# Antibody design against a Bacteroidales PqqD family protein

Target sequence: MRIRKGFKVQFVGGENIILLQGTYGVDTTKIVSFNDTSLLLWRIYENKEFTSEEIAETLVDEFDIEKELAIKDAVNWIDILIRNRLIEQ

Starting Fv, with VH and VL each numbered sequentially: VH: EVQLVESGGGLVKPGGSLKLSCAASGFTDDYYYESWVRQTPEKRLEWVAMIGEELDLKYYPDSVKGRFTISRDNAKNTLYLQMSSLRSEDTAMYYCARLDIDLLIEYWGQGTLVTVSA VL: DIQMTQSPASQSASLGESVTITCLASQTVDIFLAWYQQKPGKSPQLLIYAADKLKDGVPSRFSGSGSGTKFSFKISSLQAEDFVSYYCQQYDEIPLTFGGGTKLEIK

This is the structural model for those sequences.
């Protein structure tokens, strides 16, 4: 899977966000907020294919956390992006 | 030719259990989710379970949560639905389905009938 | 949960006529709306996704339109095989929810 192109992380009001606007004619705006960890993962993976295992390895390497926790966090991070339509296969 | 073929339906009493199977064949494209969708005797369609192939996450509506369990055997290319504490309102034709990452149902199975009656 | 209200529940028409079926969502589903056809004794089959995109192999007499909360499905120049049931379904969020269906009957 990979992150879809055309989305930018913006720094607004002290937060890193992606502003999600609805498709043509839809009056809906969503915000996805990124903490420092999510921003790091986004910057590493925004231009390449990945698996949940690769993201978990990155979390272990960067934060020295247990592998079981890193797998859970990686899966949750990816699921949030999928639910916001930020991922393609 | 791609096919999804359900089996394991039948007649069961309220409070009983039943396990449905869905065998997939002929698929060459990747799919992100597999799901169970049921059609009641009144012809209403209801989504009842979904499993992510890559993330191994399971999703249920409140109406079946705690009673139904979706699972998959990748070696057999087979999807399962374990149903327990069955009620008369669970009577339906049960379809398995394959979905893309955007939640679009692209393929439906042929259906297997579950009848819950005293 | 997003409620889908589909109308009409049934519709009579003659061969060669056009019909329009509508779905209303209780909240916006953006463009994430699909239309299915269901022949008697068969499972539903995808016709239209993303509100207005035809699945490959679907005849061009089928069309969809709309976004947000209001969606339409149109069949132009009705053929004999079109007198079956049709369902809308939102796939914007979980739980996935369906309209109540429309049975199309020949006059």
């Amino acid at each position: 899977m990979r992150i879809r192109k055309g989305f930018k992380v913006q720094f607004v009001g002290g937060e890193n966000i992606i502003l999600l606007q609805g498709t043509y004619g839809v009056d809906t705006t969503k915000i996805v907020s990124f903490n420092d960890t999510s921003l790091l993962l986004w910057r590493i993976y925004e231009n390449k294919e990945f698996t949940s295992e690769e993201i978990a390895e990155t979390l272990v390497d960067e934060f020295d956390i247990e592998k079981e926790l890193a797998i859970k966090d990686a899966v949750n991070w990816i699921d949030i992006l999928i639910r916001n339509r930020l991922i393609e296969q | 030719e791609v096919q999804l073929v359900e089996s394991g339906g039948g007649l069961v009493k309220p409070g009983g259990s039943l396990k449905l199977s869905c065998a997939a064949s002929g698929f060459t494209d990747d799919y992100y989710y597999e799901s169970w969708v049921r059609q009641t005797p009144e012809k209403r369609l209801e989504w009842v379970a979904m499993i992510g192939e890559e993330l191994d996450l399971k999703y249920y509506p409140d109406s079946v949560k705690g009673r139904f369990t979706i699972s998959r055997d990748n070696a057999k290319n087979t999807l399962y639905l374990q149903m327990s504490s069955l009620r008369s309102e669970d009577t339906a034709m049960y379809y398995c389905a394959r979905l893309d990452i955007d939640l679009l149902i692209e393929y439906w199975g042929q259906g297997t009938l579950v009848t819950v009656s005293a | 949960d997003i409620q889908m209200t589909q109308s009409p529940a049934s519709q009579s028409a003659s061969l060669g006529e056009s019909v329009t079926i509508t779905c209303l969502a209780s909240q916006t589903v953006d463009i994430f709306l699909a239309w299915y056809q269901q022949k008697p004794g068969k499972s539903p089959q995808l016709l239209i996704y993303a509100a207005d995109k035809l699945k490959d192999g679907v005849p061009s007499r089928f069309s969809g339109s709309g976004s947000g909360t209001k969606f339409s499905f149109k069949i132009s120049s009705l053929q004999a095989e079109d007198f079956v049931s049709y369902y809308c379904q939102q796939y914007d969020e979980i739980p996935l929810t369906f309209g109540g269906g429309t049975k199309l009957e020949i006059k």

All structures and effects here are computed by comparing predicted complexes, not measured.

## The VH CDR2 and VL CDR1 loops

Is binding preserved with E to D at VH position 54, I to D at VL 31 and F to Y at VL 32?

Prediction: No, it drops sharply. Originally, VH E54 touches target M1, VL I31 target T23, and VL F32 target R85. The candidate has no reliable modelled position, so the cause is unclear.

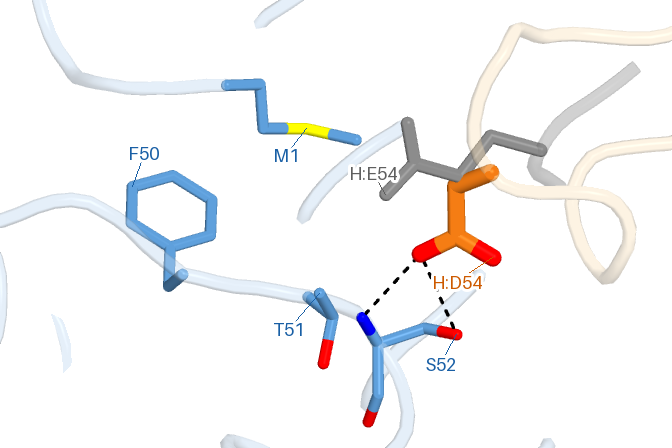
VH E54D near target M1 and S52, with the old side chain gray, the new orange and target residues blue. Each close-up shows one of several predicted models, with close polar atoms joined by dashes; the discussion ignores those that don't recur across predictions.

Is complex formation favoured by L to W at VH position 55, D to I at VL 30 and I to N at VL 31?

Prediction: Disfavoured. VH L55 lies against target V75, I78 and D79, while VL D30 hydrogen-bonds to target T23. Tryptophan is bulkier and isoleucine's side chain cannot hydrogen-bond, but the candidate's placement is too uncertain to test either explanation.

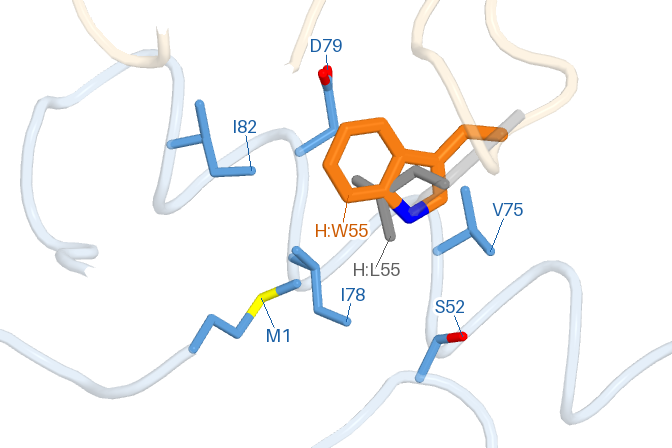
VH L55W beside target V75, I78 and D79.

Should you prioritize Y to F at VH position 33, L to P at VH 55 and I to D at VL 31?

Prediction: No, binding falls. Phenylalanine lacks the hydroxyl available for VH Y33's hydrogen bond to target R83, proline constrains the loop, and aspartate puts charge beside target T23. Any could matter, as no dependable arrangement emerges.

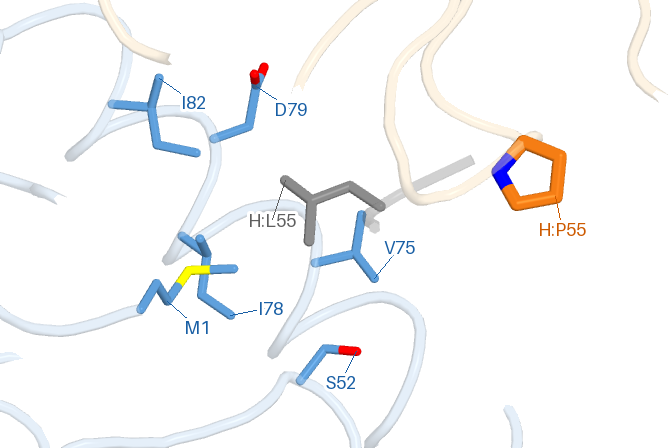
VH L55P, overlaid on the earlier pose, near target V75 and I78.

## Around the target helix and R85

Would you expect D to N at VH position 56 and L to Y at VH 103 to help engagement?

Prediction: No, they should hinder it greatly. VH D56 has no steady contact, whereas VH L103 in CDR3 rests on target R83. The candidate cannot be placed with confidence, leaving the loss unexplained.

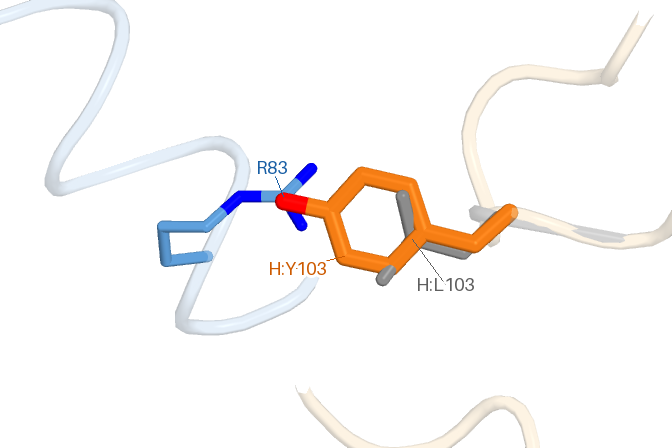
VH L103Y, overlaid on the earlier pose, beside target R83.

Is binding preserved with G to L at VH position 52, D to N at VH 56 and L to Y at VH 103?

Prediction: Preserved and improved, making this the working design. VH Y103 and Y33 now pack against target I82, which VH L52 grazes, while VH N56 makes no steady contact. VH Y31 gains target M1, although VH Y33 loses its bond to target R83 and VH Y32 loses packing. Only L52 separates this candidate from the last, so it makes the difference here, perhaps by shaping the loop or filling space.

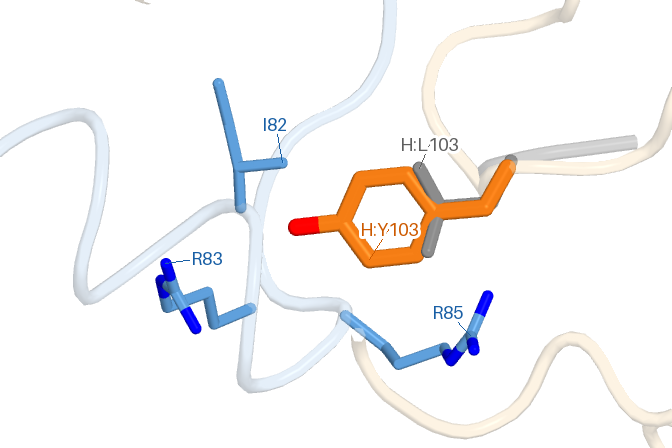
VH L103Y among target I82, R83 and R85.

Is complex formation favoured by Y to R at VH position 59 and I to D at VL 94?

Prediction: Disfavoured. VH Y59 hydrogen-bonds to target D79 and packs against target R83, which VL I94 brushes. The new arginine forms a salt bridge with D79, and the aspartate with R83. However, the arginine also sits near the positive R83, and repulsion or lost ring packing may outweigh those gains.

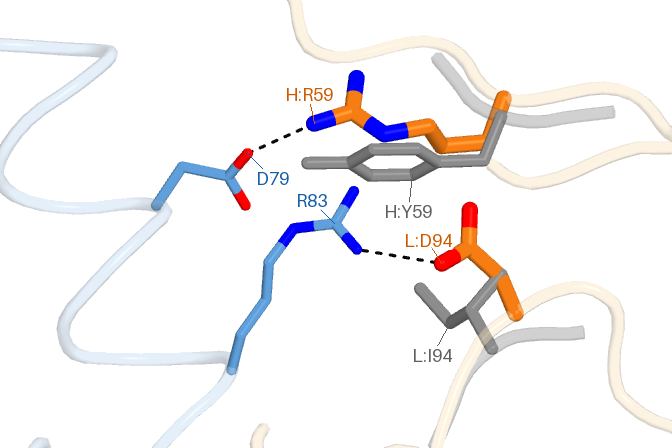
VH Y59R and VL I94D with target D79 and R83.

Should you prioritize Y to T at VL position 91?

Prediction: No, binding falls. This CDR3 position keeps its backbone hydrogen bond to target R85. Yet VH Y33 and Y103 lose target I82, and VH D102 loses its backbone bond to R85, suggesting that the ring supports neighbouring loops.

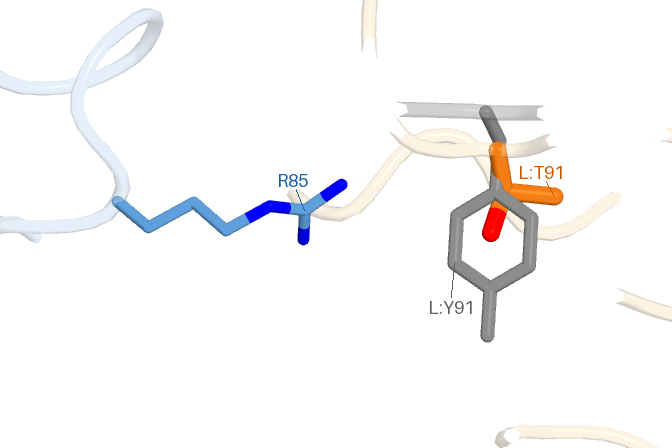
VL Y91T beside target R85.

Would you expect Y to F at VH position 33 and F to Y at VL 32 to help engagement?

Prediction: Yes, they should, and both enter the working design. The rings still meet target I82 and R85, respectively. Phenylalanine may suit the nonpolar isoleucine and tyrosine the polar arginine, but the unchanged contacts cannot show which change helps.

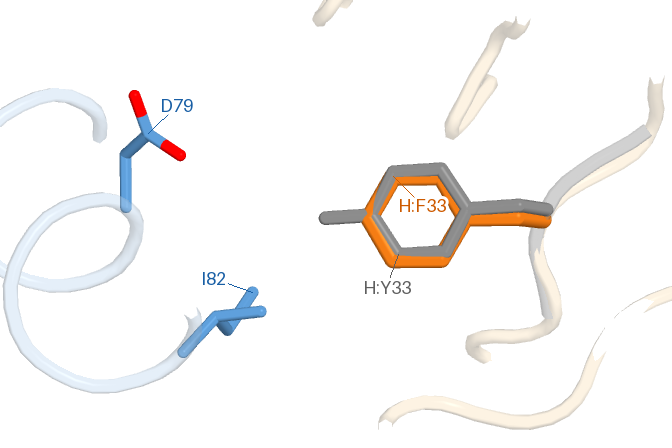
VH Y33F near target D79 and I82.

Is binding preserved with F to W at VH position 33?

Prediction: Preserved and improved, so W33 joins the working design. This CDR1 ring trades packing on target I82 for light contact with both I82 and D79, while VH Y59 gains a hydrogen bond to target R83. The larger ring may help by positioning its neighbours.

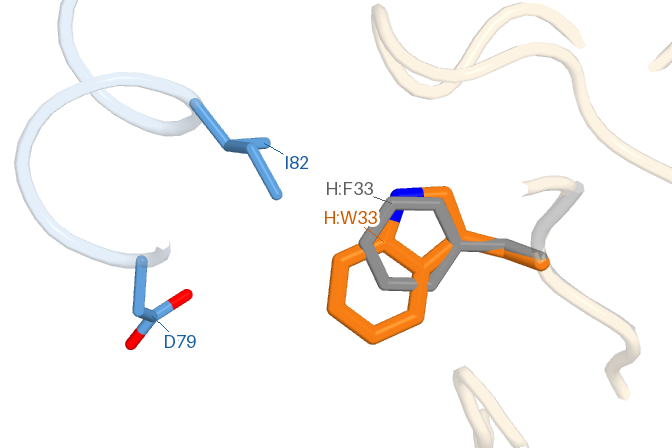
VH F33W near target D79 and I82.

Is complex formation favoured by E to D at VH position 54, Y to F at VH 103 and I to V at VL 94?

Prediction: Strongly disfavoured. VH 54 loses its faint contact with target S52, and VL 94 still skims target R83. VH F103 only grazes target I82, R83 and R85, where tyrosine packed against I82. The hydroxyl may help seat that ring, though this is not isolated.

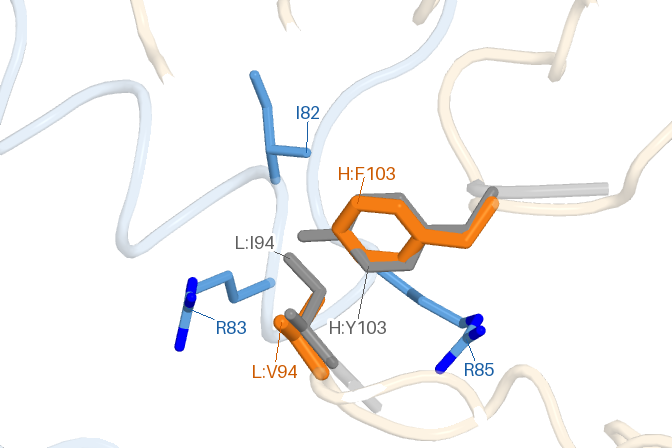
VH Y103F and VL I94V near target I82, R83 and R85.

## The target's termini and surrounding surface

Should you prioritize E to S at VH position 53 and I to L at VH 101?

Prediction: No particular reason; binding is about the same, and the working design stays. Neither residue at VH 53 steadily touches the target. Leucine, similar in size to isoleucine, keeps the packing on target I82 and Q89, though VH D30 loses its backbone bond to Q89.

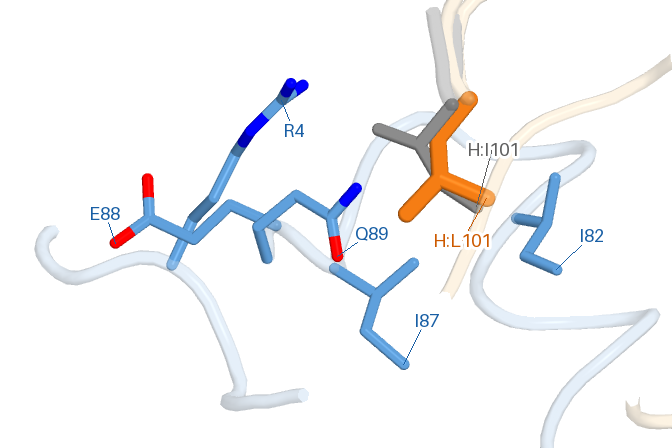
VH I101L near target I82, I87 and Q89.

Would you expect E to D at VH position 54 alone to help engagement?

Prediction: No, engagement seems unaffected, and E54 stays. The shorter acid gives up only a glancing contact with target S52. Earlier losses involving this change therefore probably reflect the accompanying changes or their combination.

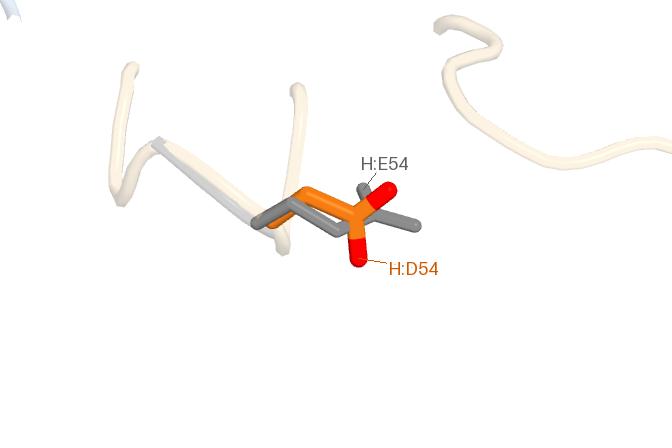
VH E54D, with no target residue close enough to draw.

Is binding preserved with L to Y at VH position 52 and Y to E at VL 91?

Prediction: No, it is greatly reduced. VH Y52 packs more fully against target I82, and VL E91 keeps the backbone bond to target R85, but VH D30 loses its bond to target Q89. Removing the VL 91 ring may hurt, as with threonine, although crowding at VH 52 is also possible.

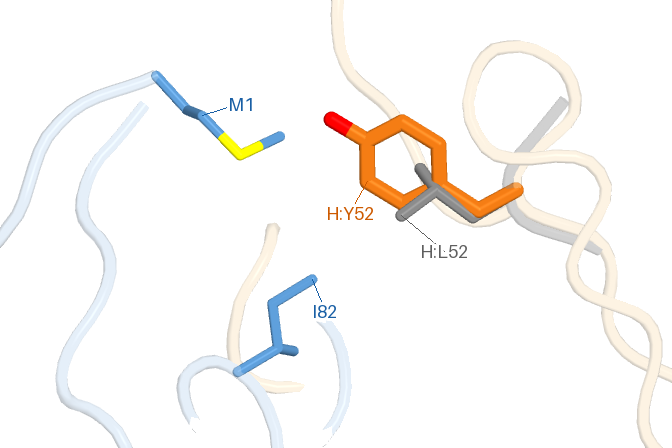
VH L52Y near target M1 and I82.

Is complex formation favoured by Y to R at VH position 31, D to E at VL 30 and I to A at VL 94?

Prediction: Disfavoured. VH R31 only brushes target M1, E49 and Q89, whereas tyrosine packed on M1 and bonded to Q89 through its backbone. VL E30 gives up the hydrogen bonds to target T23, perhaps because it is too long. VL A94 no longer reaches target R83. These losses may add up.

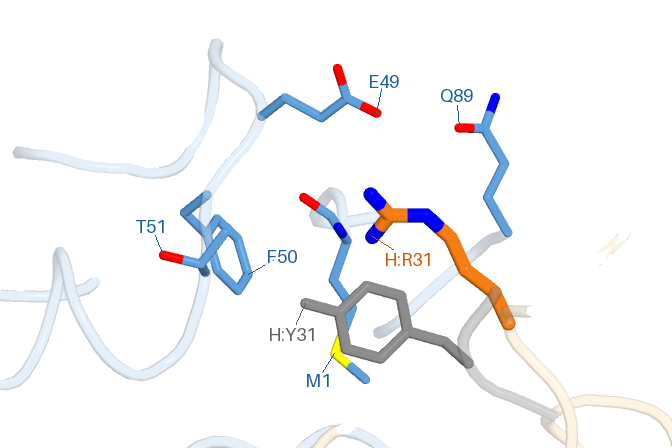
VH Y31R near target M1, E49 and Q89.

Should you prioritize Y to W at VH position 32, Y to R at VH 59 and I to K at VL 31?

Prediction: No, binding falls steeply. VH 32 still barely reaches target Q89, and VL K31 touches target Y24 as well as T23. VH R59 replaces hydrogen bonds to target D79 and R83 with a salt bridge to D79, again placing positive charge near R83. That repulsion may contribute, as may VH E54 approaching target E53.

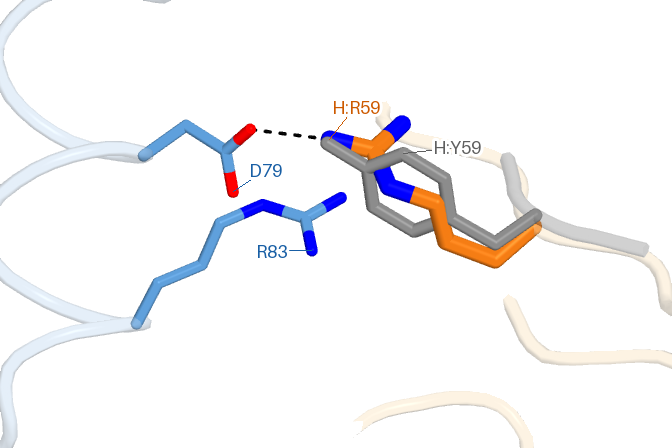
VH Y59R beside target D79 and R83.

Would you expect I to L at VH position 101 alone to help engagement?

Prediction: No, it makes little difference, and I101 stays. Leucine shifts from target I82 and Q89 to E88. VH D30 loses its bond to target Q89 and VH L55 loses target M1, while VH W33 packs on I82, possibly compensating.

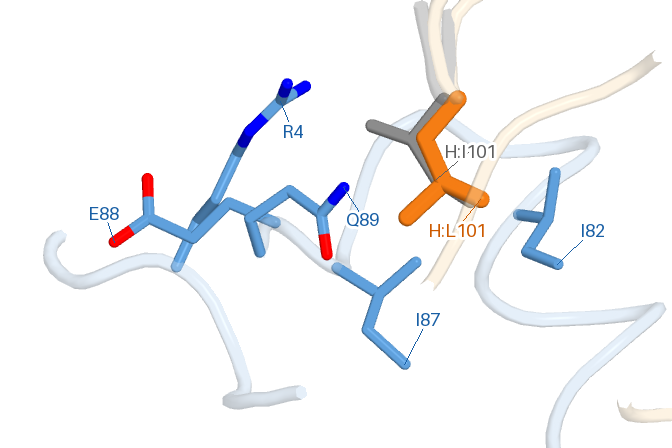
VH I101L near target I82, E88 and Q89.

## What the target wants

The best design carries VH Y33W, G52L, D56N and L103Y with VL F32Y. Its modelled interface is confident, and it is predicted to bind far better than the start.

Final sequence: VH: EVQLVESGGGLVKPGGSLKLSCAASGFTDDYYWESWVRQTPEKRLEWVAMILEELNLKYYPDSVKGRFTISRDNAKNTLYLQMSSLRSEDTAMYYCARLDIDYLIEYWGQGTLVTVSA VL: DIQMTQSPASQSASLGESVTITCLASQTVDIYLAWYQQKPGKSPQLLIYAADKLKDGVPSRFSGSGSGTKFSFKISSLQAEDFVSYYCQQYDEIPLTFGGGTKLEIK

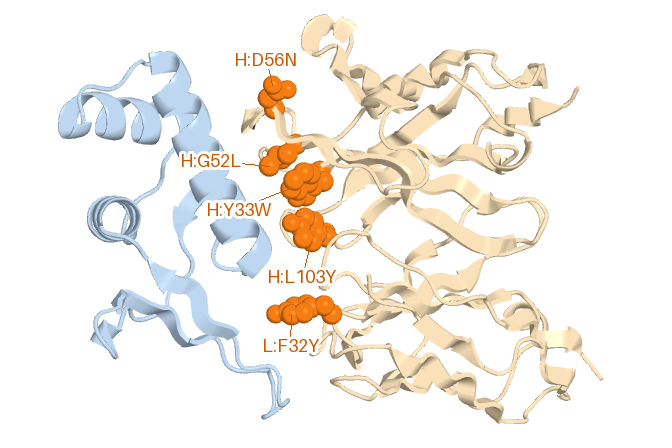
The final complex, with the target pale blue, the binder pale orange and changed side chains as orange spheres.

The predictions favour nonpolar and aromatic cover along the target helix. VH L55 and L57 meet target V75, while VH Y103 and I101 pack on target I82, with VH L52 and W33 nearby. The adjacent, oppositely charged target D79 and R83 appear to suit neutral VH Y59, which hydrogen-bonds to both.

Target R4 and R85 pair with acidic VH D102, and R85 also meets the VL Y32 ring and the backbones of VL Y91 and D92. At the edges, the favoured design keeps short, polar VL D30 against target T23 and aromatic VH Y31 against target M1.

Conservative changes at VH 54 and 101 appear tolerated. The predictions argue against removing the VL 91 ring and, less directly because other changes came along, against arginine at VH 59 or replacing VH L55, VH Y103 or VL D30.